The surface this antibody Fv covers is made of helices, strands and loops, and it mixes nonpolar side chains with a few arginines. It belongs to the target, the microcin J25-processing protein McjB C-terminal domain-containing protein from Actinomycetes.

Target sequence: MSQVLETGGARPPFGRRLAALAAVAAARLVARLPPRRIRAVLRLVSRGARPATRAEALRARQDVTATSTLCAGRHCLQRSLATALLCRTGGSWPTWCSGVRTSPFAAHAWVEAEGDRVGEPEDTAVYRAMVRVPPPGGRGGG

Starting design: VH: QVQLVQSGAEVKKPGASVKVSCKAFGYLFNFSIIHWVRQAPGQGLEWVGWIFIFFPLINYAQKFQGRVTMTRDTSISTAYMELSRLRSDDTAVYYCARDPQHRDGDAIWGQGTMVTVSS VL: DIQMTQSPSSVSASVGDRVTIACRASESVNDYLNWYQQRPGKAPQLLIYAASKLQSGVPSRFSGSGSGTDFTLTINSLQPEDFATYYCQQEYSSDVTFGGGTKLEIK

This is the structural model for those sequences.
């Protein structure tokens, strides 16, 4: 875990903090939905969005973790959802992913932009995506 | 606050099936792994399998392959384990447990469900 | 399946003693090994995860060591409440396995 990335970010401006809080609140609600409905909601919300850049997605992830201790910690589902939703408020959408590794078995959720996992420790490369919700028009920019 | 609550004790005849429920409270059930572990009277712990709720993905211990089915209902945050073609040596306490995953999160076990198989 | 062998199967000890319980895996599990305590009539409780890390709320008299195939749980200065059965459990493989247990009896 890289504490430098999470401690090195400046606090977002007031308006951006409000957007991040709203995204975190929405993500907590969406995370409680049945998995099929989570995917459906994300596909609906992503309509009309352009693909996020790596920088946009990383900044959104940093804003979410700076705003919420839940998202700064081990709640990868809520963090990844909030990151995507925050990107959407700025007109973009990263690819939202969830997946697994097998030795040992574990599950994870993250976002990708421009083909890269955004803000994730290097060891997350072992996770294989089971579900992807890309920007409209296809993976990574349609 | 965070807890797993299991269904009550059951008495079954050989050849029957039993379905044990495990209801989760106070945490995000939908992105979690639930293990089923049993313990025959006076015996050790025996892993039955796990289910990752989200997709789902399921893995059964080889010994139980073909007799066990694990399912879940995300709308009521409940996991299920059904064991069929019961035998007397299936008499045990059946536990559900949230995967500890080396985590900063608590390892949470249900209270256990006694299943007695007798003629 | 990865076989987990615990020794001894039981041990008697006095309050204040140092007790060591061994767990051997049939193949490497790296540090993906947990230790559980089960008091009579209760569900198991996690003591040690990742071979050596204490679960929150576990007294410091418990410690775990080892990696690969050979692991040890040590209880320093045994207390009356430590009367229980102890299980190791690997989670390296998706096919989880437990050791056979070690029953700790207080003299």
């Amino acid at each position: 875990m890289s504490q430098v990335l999470e401690t090195g970010g400046a606090r977002p401006p007031f308006g951006r903090r409000l957007a991040a809080l709203a995204a975190v609140a929405a993500a907590r609600l969406v995370a409680r939905l049945p998995p099929r409905r989570i995917r459906a909601v994300l596909r609906l919300v992503s309509r009309g969005a352009r693909p996020a850049t790596r920088a946009e997605a990383l900044r959104a992830r940093q804003d979410v973790t700076a705003t919420s201790t839940l998202c700064a910690g081990r709640h990868c589902l809520q963090r990844s959802l909030a990151t995507a939703l925050l990107c959407r408020t700025g007109g973009s959408w990263p690819t939202w992913c969830s997946g697994v590794r097998t030795s040992p078995f574990a599950a994870h959720a993250w976002v990708e932009a421009e083909g890269d996992r955004v803000g994730e420790p290097e060891d997350t490369a072992v996770y294989r995506a089971m579900v992807r919700v890309p920007p409209p028009g296809g993976r990574g920019g349609g | 606050q965070v807890q797993l609550v299991q269904s009550g004790a059951e008495v079954k005849k050989p050849g029957a099936s039993v379905k044990v429920s495990c209801k989760a409270f106070g945490y995000l059930f939908n992105f979690s792994i639930i293990h089923w572990v049993r313990q025959a009277p006076g015996q050790g712990l025996e892993w039955v399998g796990w289910i990752f709720i989200f997709f789902p993905l399921i893995n059964y211990a080889q010994k139980f392959q073909g007799r066990v089915t694990m399912t879940r209902d995300t709308s009521i945050s409940t996991a299920y384990m059904e064991l069929s073609r019961l035998r007397s040596d299936d008499t045990a306490v059946y536990y559900c447990a949230r995967d500890p995953q080396h985590r900063d999160g608590d390892a949470i076990w249900g209270q256990g469900t006694m299943v007695t198989v007798s003629s | 399946d990865i076989q987990m062998t615990q020794s001894p199967s039981s041990v008697s000890a006095s309050v204040g003693d140092r007790v060591t319980i061994a767990c051997r895996a049939s193949e490497s599990v790296n540090d993906y090994l947990n230790w559980y305590q089960q008091r009579p009539g209760k569900a198991p409780q996690l003591l040690i995860y990742a071979a050596s890390k204490l679960q929150s709320g576990v007294p410091s008299r418990f410690s775990g060591s080892g990696s690969g195939t050979d692991f040890t749980l040590t209880i320093n200065s045994l207390q009356p409440e430590d009367f229980a059965t102890y299980y190791c459990q690997q989670e390296y493989s998706s096919d989880v396995t437990f050791g056979g247990g070690t029953k700790l009896e207080i003299k």

Binder residues are marked VH or VL, and numbering runs sequentially along each chain, with no antibody scheme. Every structure and binding outcome here comes from prediction, and none has been measured. Each round compares one change with the parent sequence, the best design up to that point.

## Round 1: VH P56G

Q: Is predicted binding lower or higher after VH P56G, in CDR-H2?

A: Higher. Neither proline nor glycine makes a lasting contact with the target, but nearby VH F55 gains target P35 while VH F54 loses target W96. A more flexible backbone may let these two rings settle differently. The change enters the parent sequence.

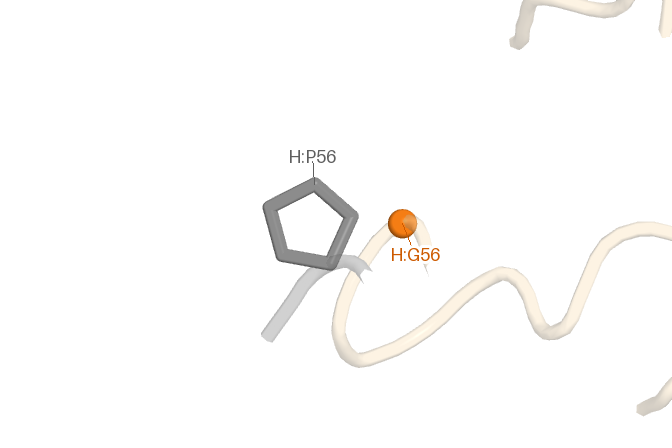
VH P56G has no target residue near enough to draw; close-ups show the old side chain in gray, the new in orange and target residues in blue. The close-ups each come from a single predicted structure, whose polar contacts are dashed; the text follows the consensus of the predictions, so the two can differ.

## Round 2: VH N30M

Q: How would you summarise the predicted consequence of VH N30M, in CDR-H1?

A: Greatly reduced binding. The asparagine hydrogen-bonds to the backbone of target A31 and L33, whereas the methionine variant cannot be placed reliably. Methionine has no side-chain amide to make those bonds, which probably explains the loss. Asparagine stays.

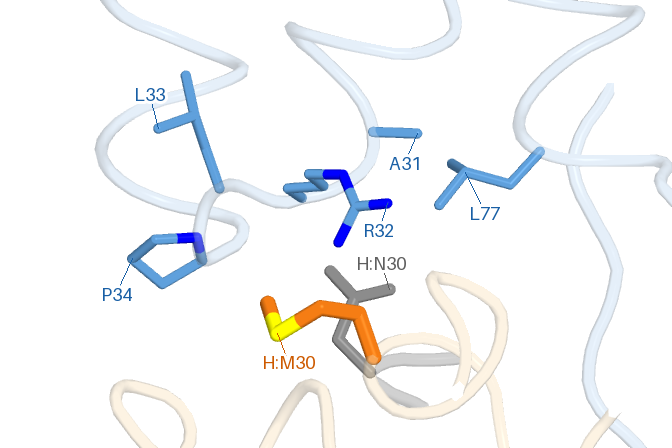
VH N30M, laid onto the earlier design's pose, with target A31, R32, L33, P34 and L77.

## Round 3: VH F55Q

Q: If we make VH F55Q, in CDR-H2, do we lose affinity?

A: Yes, predicted affinity falls steeply. Phenylalanine rests against target P35, S98, V100, M130 and V131, while glutamine only grazes target P35, V100 and M130. A flexible polar side chain seems a poor substitute for a broad ring on this mostly nonpolar patch. We keep phenylalanine.

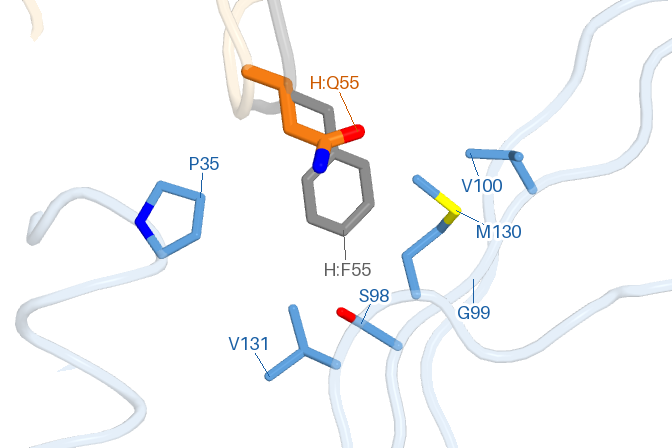
VH F55Q with target P35, S98, G99, V100, M130 and V131.

## Round 4: VH I33T

Q: True or false: relative to the parent sequence, VH I33T in CDR-H1 would favor binding.

A: True, and the predicted gain is large. Isoleucine lies against target F105 and threonine hardly reaches it, so added contact is not the explanation. Perhaps this position suits a more polar side chain. Threonine is carried forward.

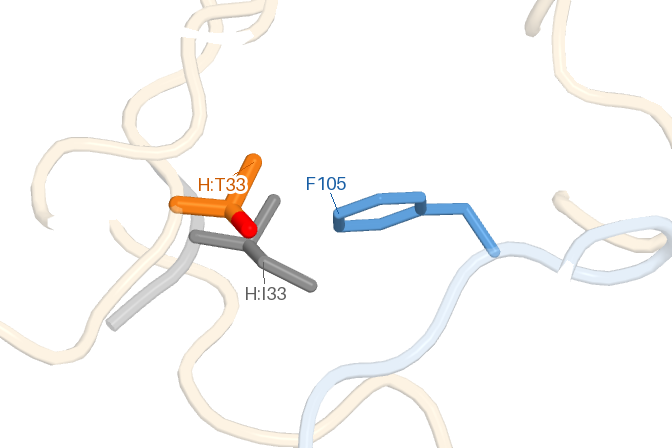
VH I33T beside target F105.

## Round 5: VH Q101N

Q: Tighter or looser binding after VH Q101N, in CDR-H3?

A: Neither, really, in the prediction. Glutamine only brushes target R74, and the shorter asparagine holds no contact, so there appears to be little to lose. The parent sequence keeps glutamine.

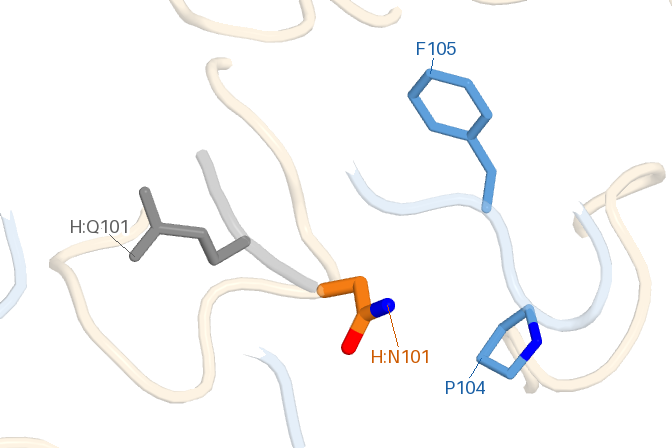
VH Q101N, with the old binder laid onto the new pose, near target P104 and F105.

## Round 6: VH F31W

Q: Is modelled binding lower or higher after VH F31W, in CDR-H1?

A: Neither; it is essentially the same. Both rings sit against target C76, L77, A107 and H108. Tryptophan also reaches target S98 and A109, but VH F55 loses target P35 and V131. The larger ring's gains may be cancelled by that cost. Phenylalanine remains.

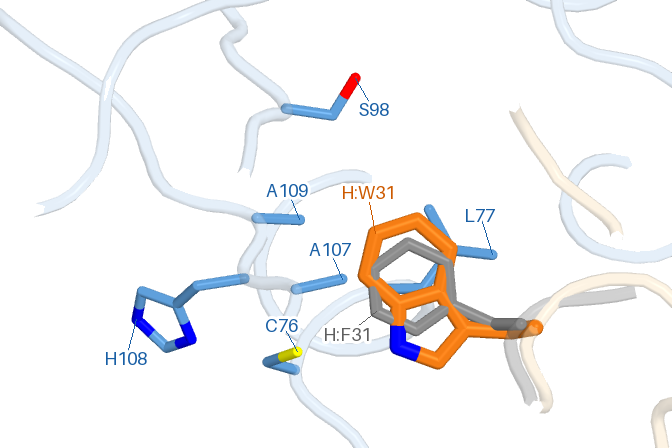
VH F31W with target C76, L77, S98, A107, H108 and A109.

## Round 7: VH F31L

Q: What is VH F31L expected to do to binding?

A: Reduce it sharply. Phenylalanine covers target C76, L77, A107 and H108, but with leucine no dependable binding arrangement emerges. Since tryptophan is tolerated, the site seems to need a broad aromatic face as well as nonpolar character. The change is dropped.

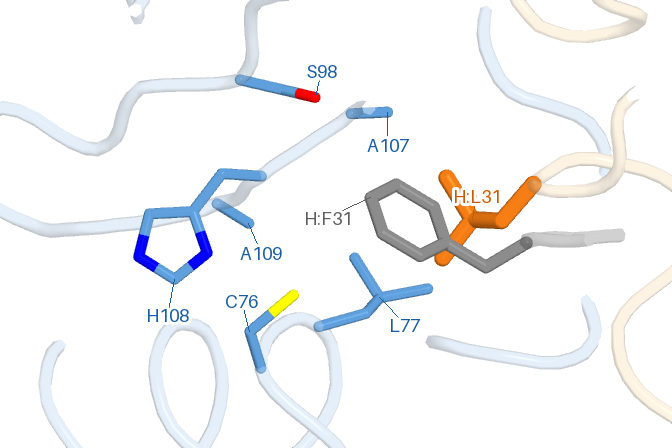
VH F31L with target C76, L77, S98, A107, H108 and A109.

## Round 8: VH D106E

Q: Do we lose affinity if we make VH D106E, in CDR-H3?

A: No, predicted affinity is about the same. Aspartate forms a salt bridge with target R74, while the longer glutamate finds no lasting partner. That bridge appears dispensable, possibly because VH D104 can pair with the same arginine. Aspartate stays.

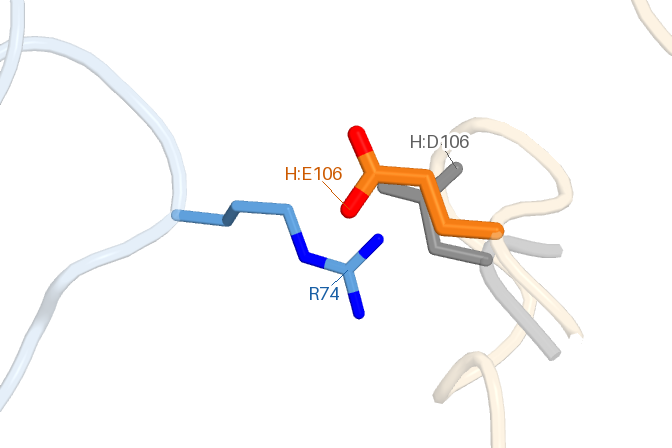
VH D106E beside target R74.

## Round 9: VH F52Y

Q: True or false: VH F52Y, in CDR-H2, would improve on the binding of the parent sequence.

A: False; it is predicted to disfavor binding. Either ring meets target F105 and A107, but VH N30 now shifts a backbone hydrogen bond from target A31 to R32. The added hydroxyl may be awkward in this nonpolar setting and nudge the binder, though the contacts do not settle the cause. We keep phenylalanine.

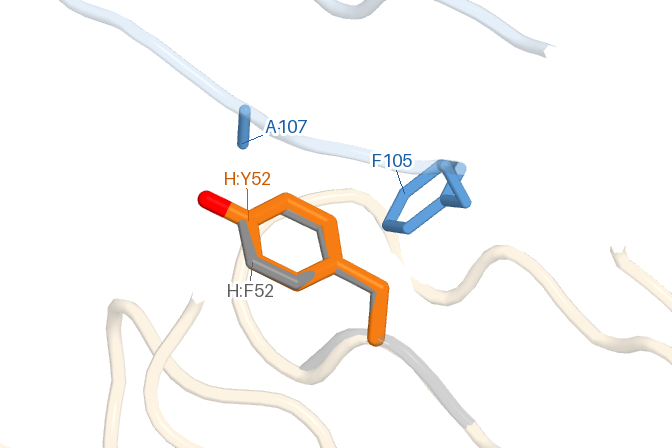
VH F52Y with target F105 and A107.

## Round 10: VL E91Y

Q: Is binding predicted to be tighter or looser after VL E91Y, in CDR-L3?

A: Tighter. Both residues only skim target P104, but neighbouring VL Y92 now settles against target S103. The benefit may come from that contact, or from removing a charge beside an uncharged target loop. Tyrosine joins the parent sequence.

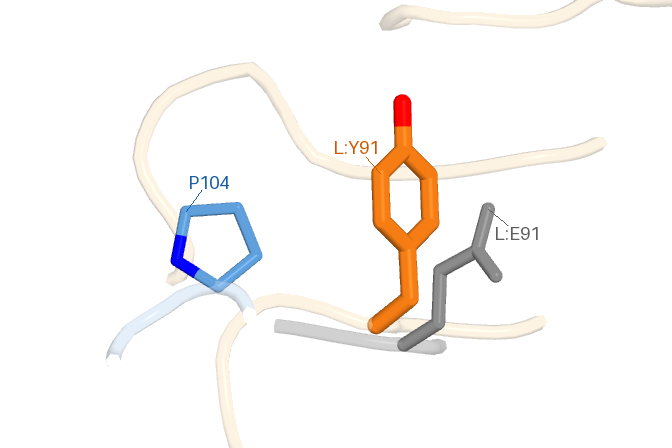
VL E91Y beside target P104.

## Round 11: VH F54I

Q: Is computed binding lower or higher after VH F54I, in CDR-H2?

A: Much lower. Phenylalanine nestles against target P35, I38 and L77, while the isoleucine variant has no trustworthy placement. Isoleucine is also nonpolar, so its shorter, branched shape is the likely problem. The parent sequence stands.

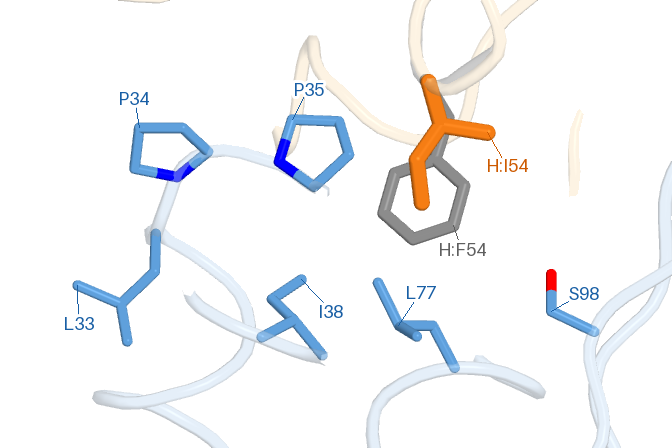
VH F54I with target L33, P34, P35, I38, L77 and S98.

## Round 12: VH F54H

Q: How would you sum up the predicted effect of VH F54H?

A: Reduced binding. Histidine keeps target P35 but loses target I38 and L77. Elsewhere, VH N30 trades its backbone bonds with target A31 and L33 for bonding to target R32, and VH D104 stops packing against target R74. A ring seems to preserve some of the fit that isoleucine loses, but this one is probably too small and polar. Phenylalanine stays.

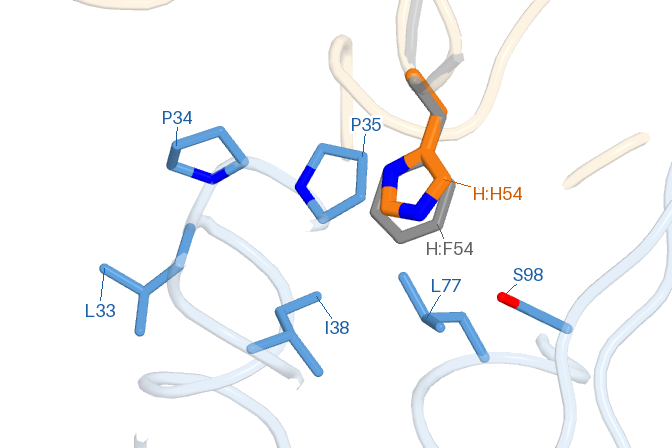
VH F54H with target L33, P34, P35, I38, L77 and S98.

## Round 13: VL Y92R

Q: If we make VL Y92R, in CDR-L3, do we lose affinity?

A: No, modelled affinity roughly holds. Tyrosine leans on target S103, whereas arginine lightly touches target S103 and P104, and VH D104 loses its packing against target R74. This tolerance suggests that the VL Y92 contact alone does not explain round 10. The change is not adopted.

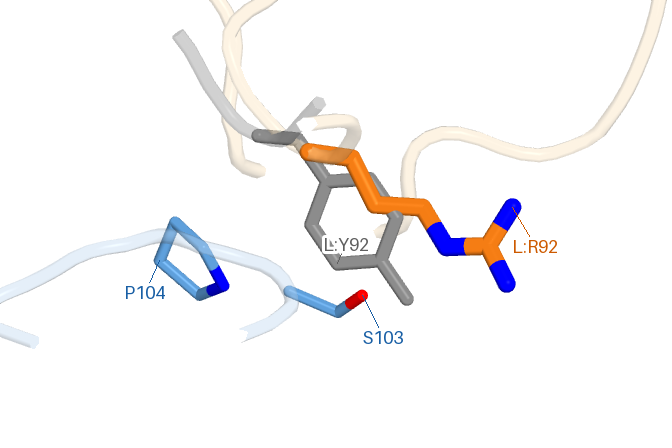
VL Y92R with target S103 and P104.

## Round 14: VH T33Q

Q: True or false: relative to the parent sequence, VH T33Q in CDR-H1 would favor binding.

A: False; predicted binding is essentially unaffected. Glutamine restores close contact with target F105, which threonine only grazes. Isoleucine makes that contact too, yet fares far worse than threonine, so polarity appears to matter more here than size or packing. Threonine remains.

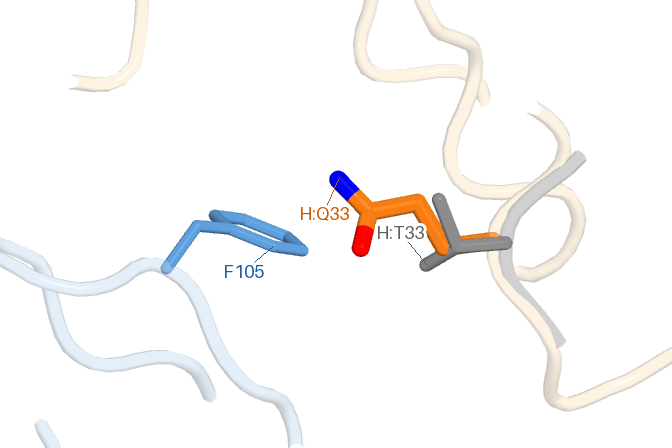
VH T33Q beside target F105.

## Round 15: VH H102T

Q: Tighter or looser predicted binding after VH H102T, in CDR-H3?

A: Neither, really. Histidine makes glancing contact with target R74, A107 and H108, and threonine makes none that lasts. Those light touches seem to contribute little. We keep histidine.

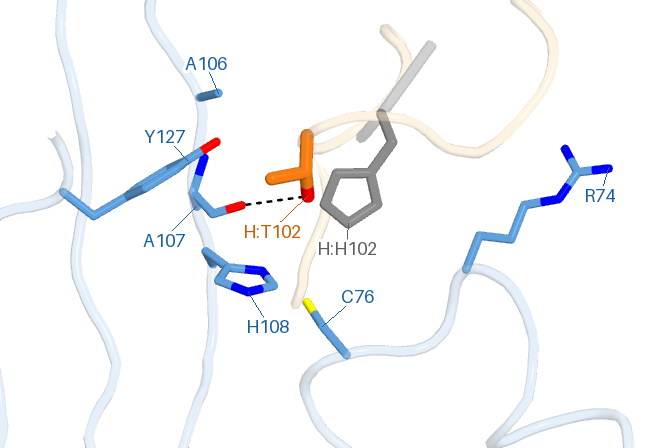
VH H102T with target R74, C76, A106, A107, H108 and Y127.

## What this target wants

The best design of the series carries VH P56G, VH I33T and VL E91Y. It is predicted to bind far better than the start, and its interface is modelled with confidence.

Final design: VH: QVQLVQSGAEVKKPGASVKVSCKAFGYLFNFSTIHWVRQAPGQGLEWVGWIFIFFGLINYAQKFQGRVTMTRDTSISTAYMELSRLRSDDTAVYYCARDPQHRDGDAIWGQGTMVTVSS VL: DIQMTQSPSSVSASVGDRVTIACRASESVNDYLNWYQQRPGKAPQLLIYAASKLQSGVPSRFSGSGSGTDFTLTINSLQPEDFATYYCQQYYSSDVTFGGGTKLEIK

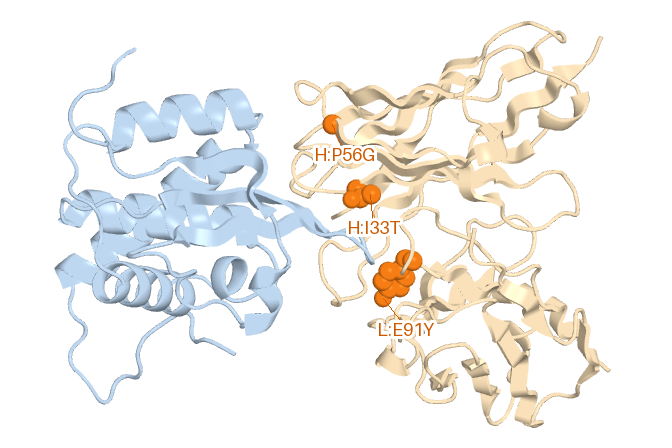
The final complex, with the target pale blue, the binder pale orange and the side chains that differ from the start as orange spheres.

The predictions favor an aromatic core. VH 31 takes phenylalanine or tryptophan against target C76, L77, A107 and H108. Phenylalanine is the best residue tried at VH 52 on target F105 and A107, at VH 54 on target P35, I38 and L77, and at VH 55 on the patch around target V100 and M130. Beside these rings, VH N30 supplies an amide for the target's backbone. VH L28, W50, L57 and D104 and VL Y32 also make contact, but their preferences are untested.

Around that core, the predictions favor glycine at VH 56, a neutral polar residue at VH 33 and tyrosine over glutamate at VL 91, even with little direct contact. VH 101, 102 and 106 and VL 92 tolerate the changes tried. The predictions argue against replacing core rings with aliphatic or polar side chains, adding a hydroxyl at VH 52, or giving up the hydrogen-bonding side chain at VH 30.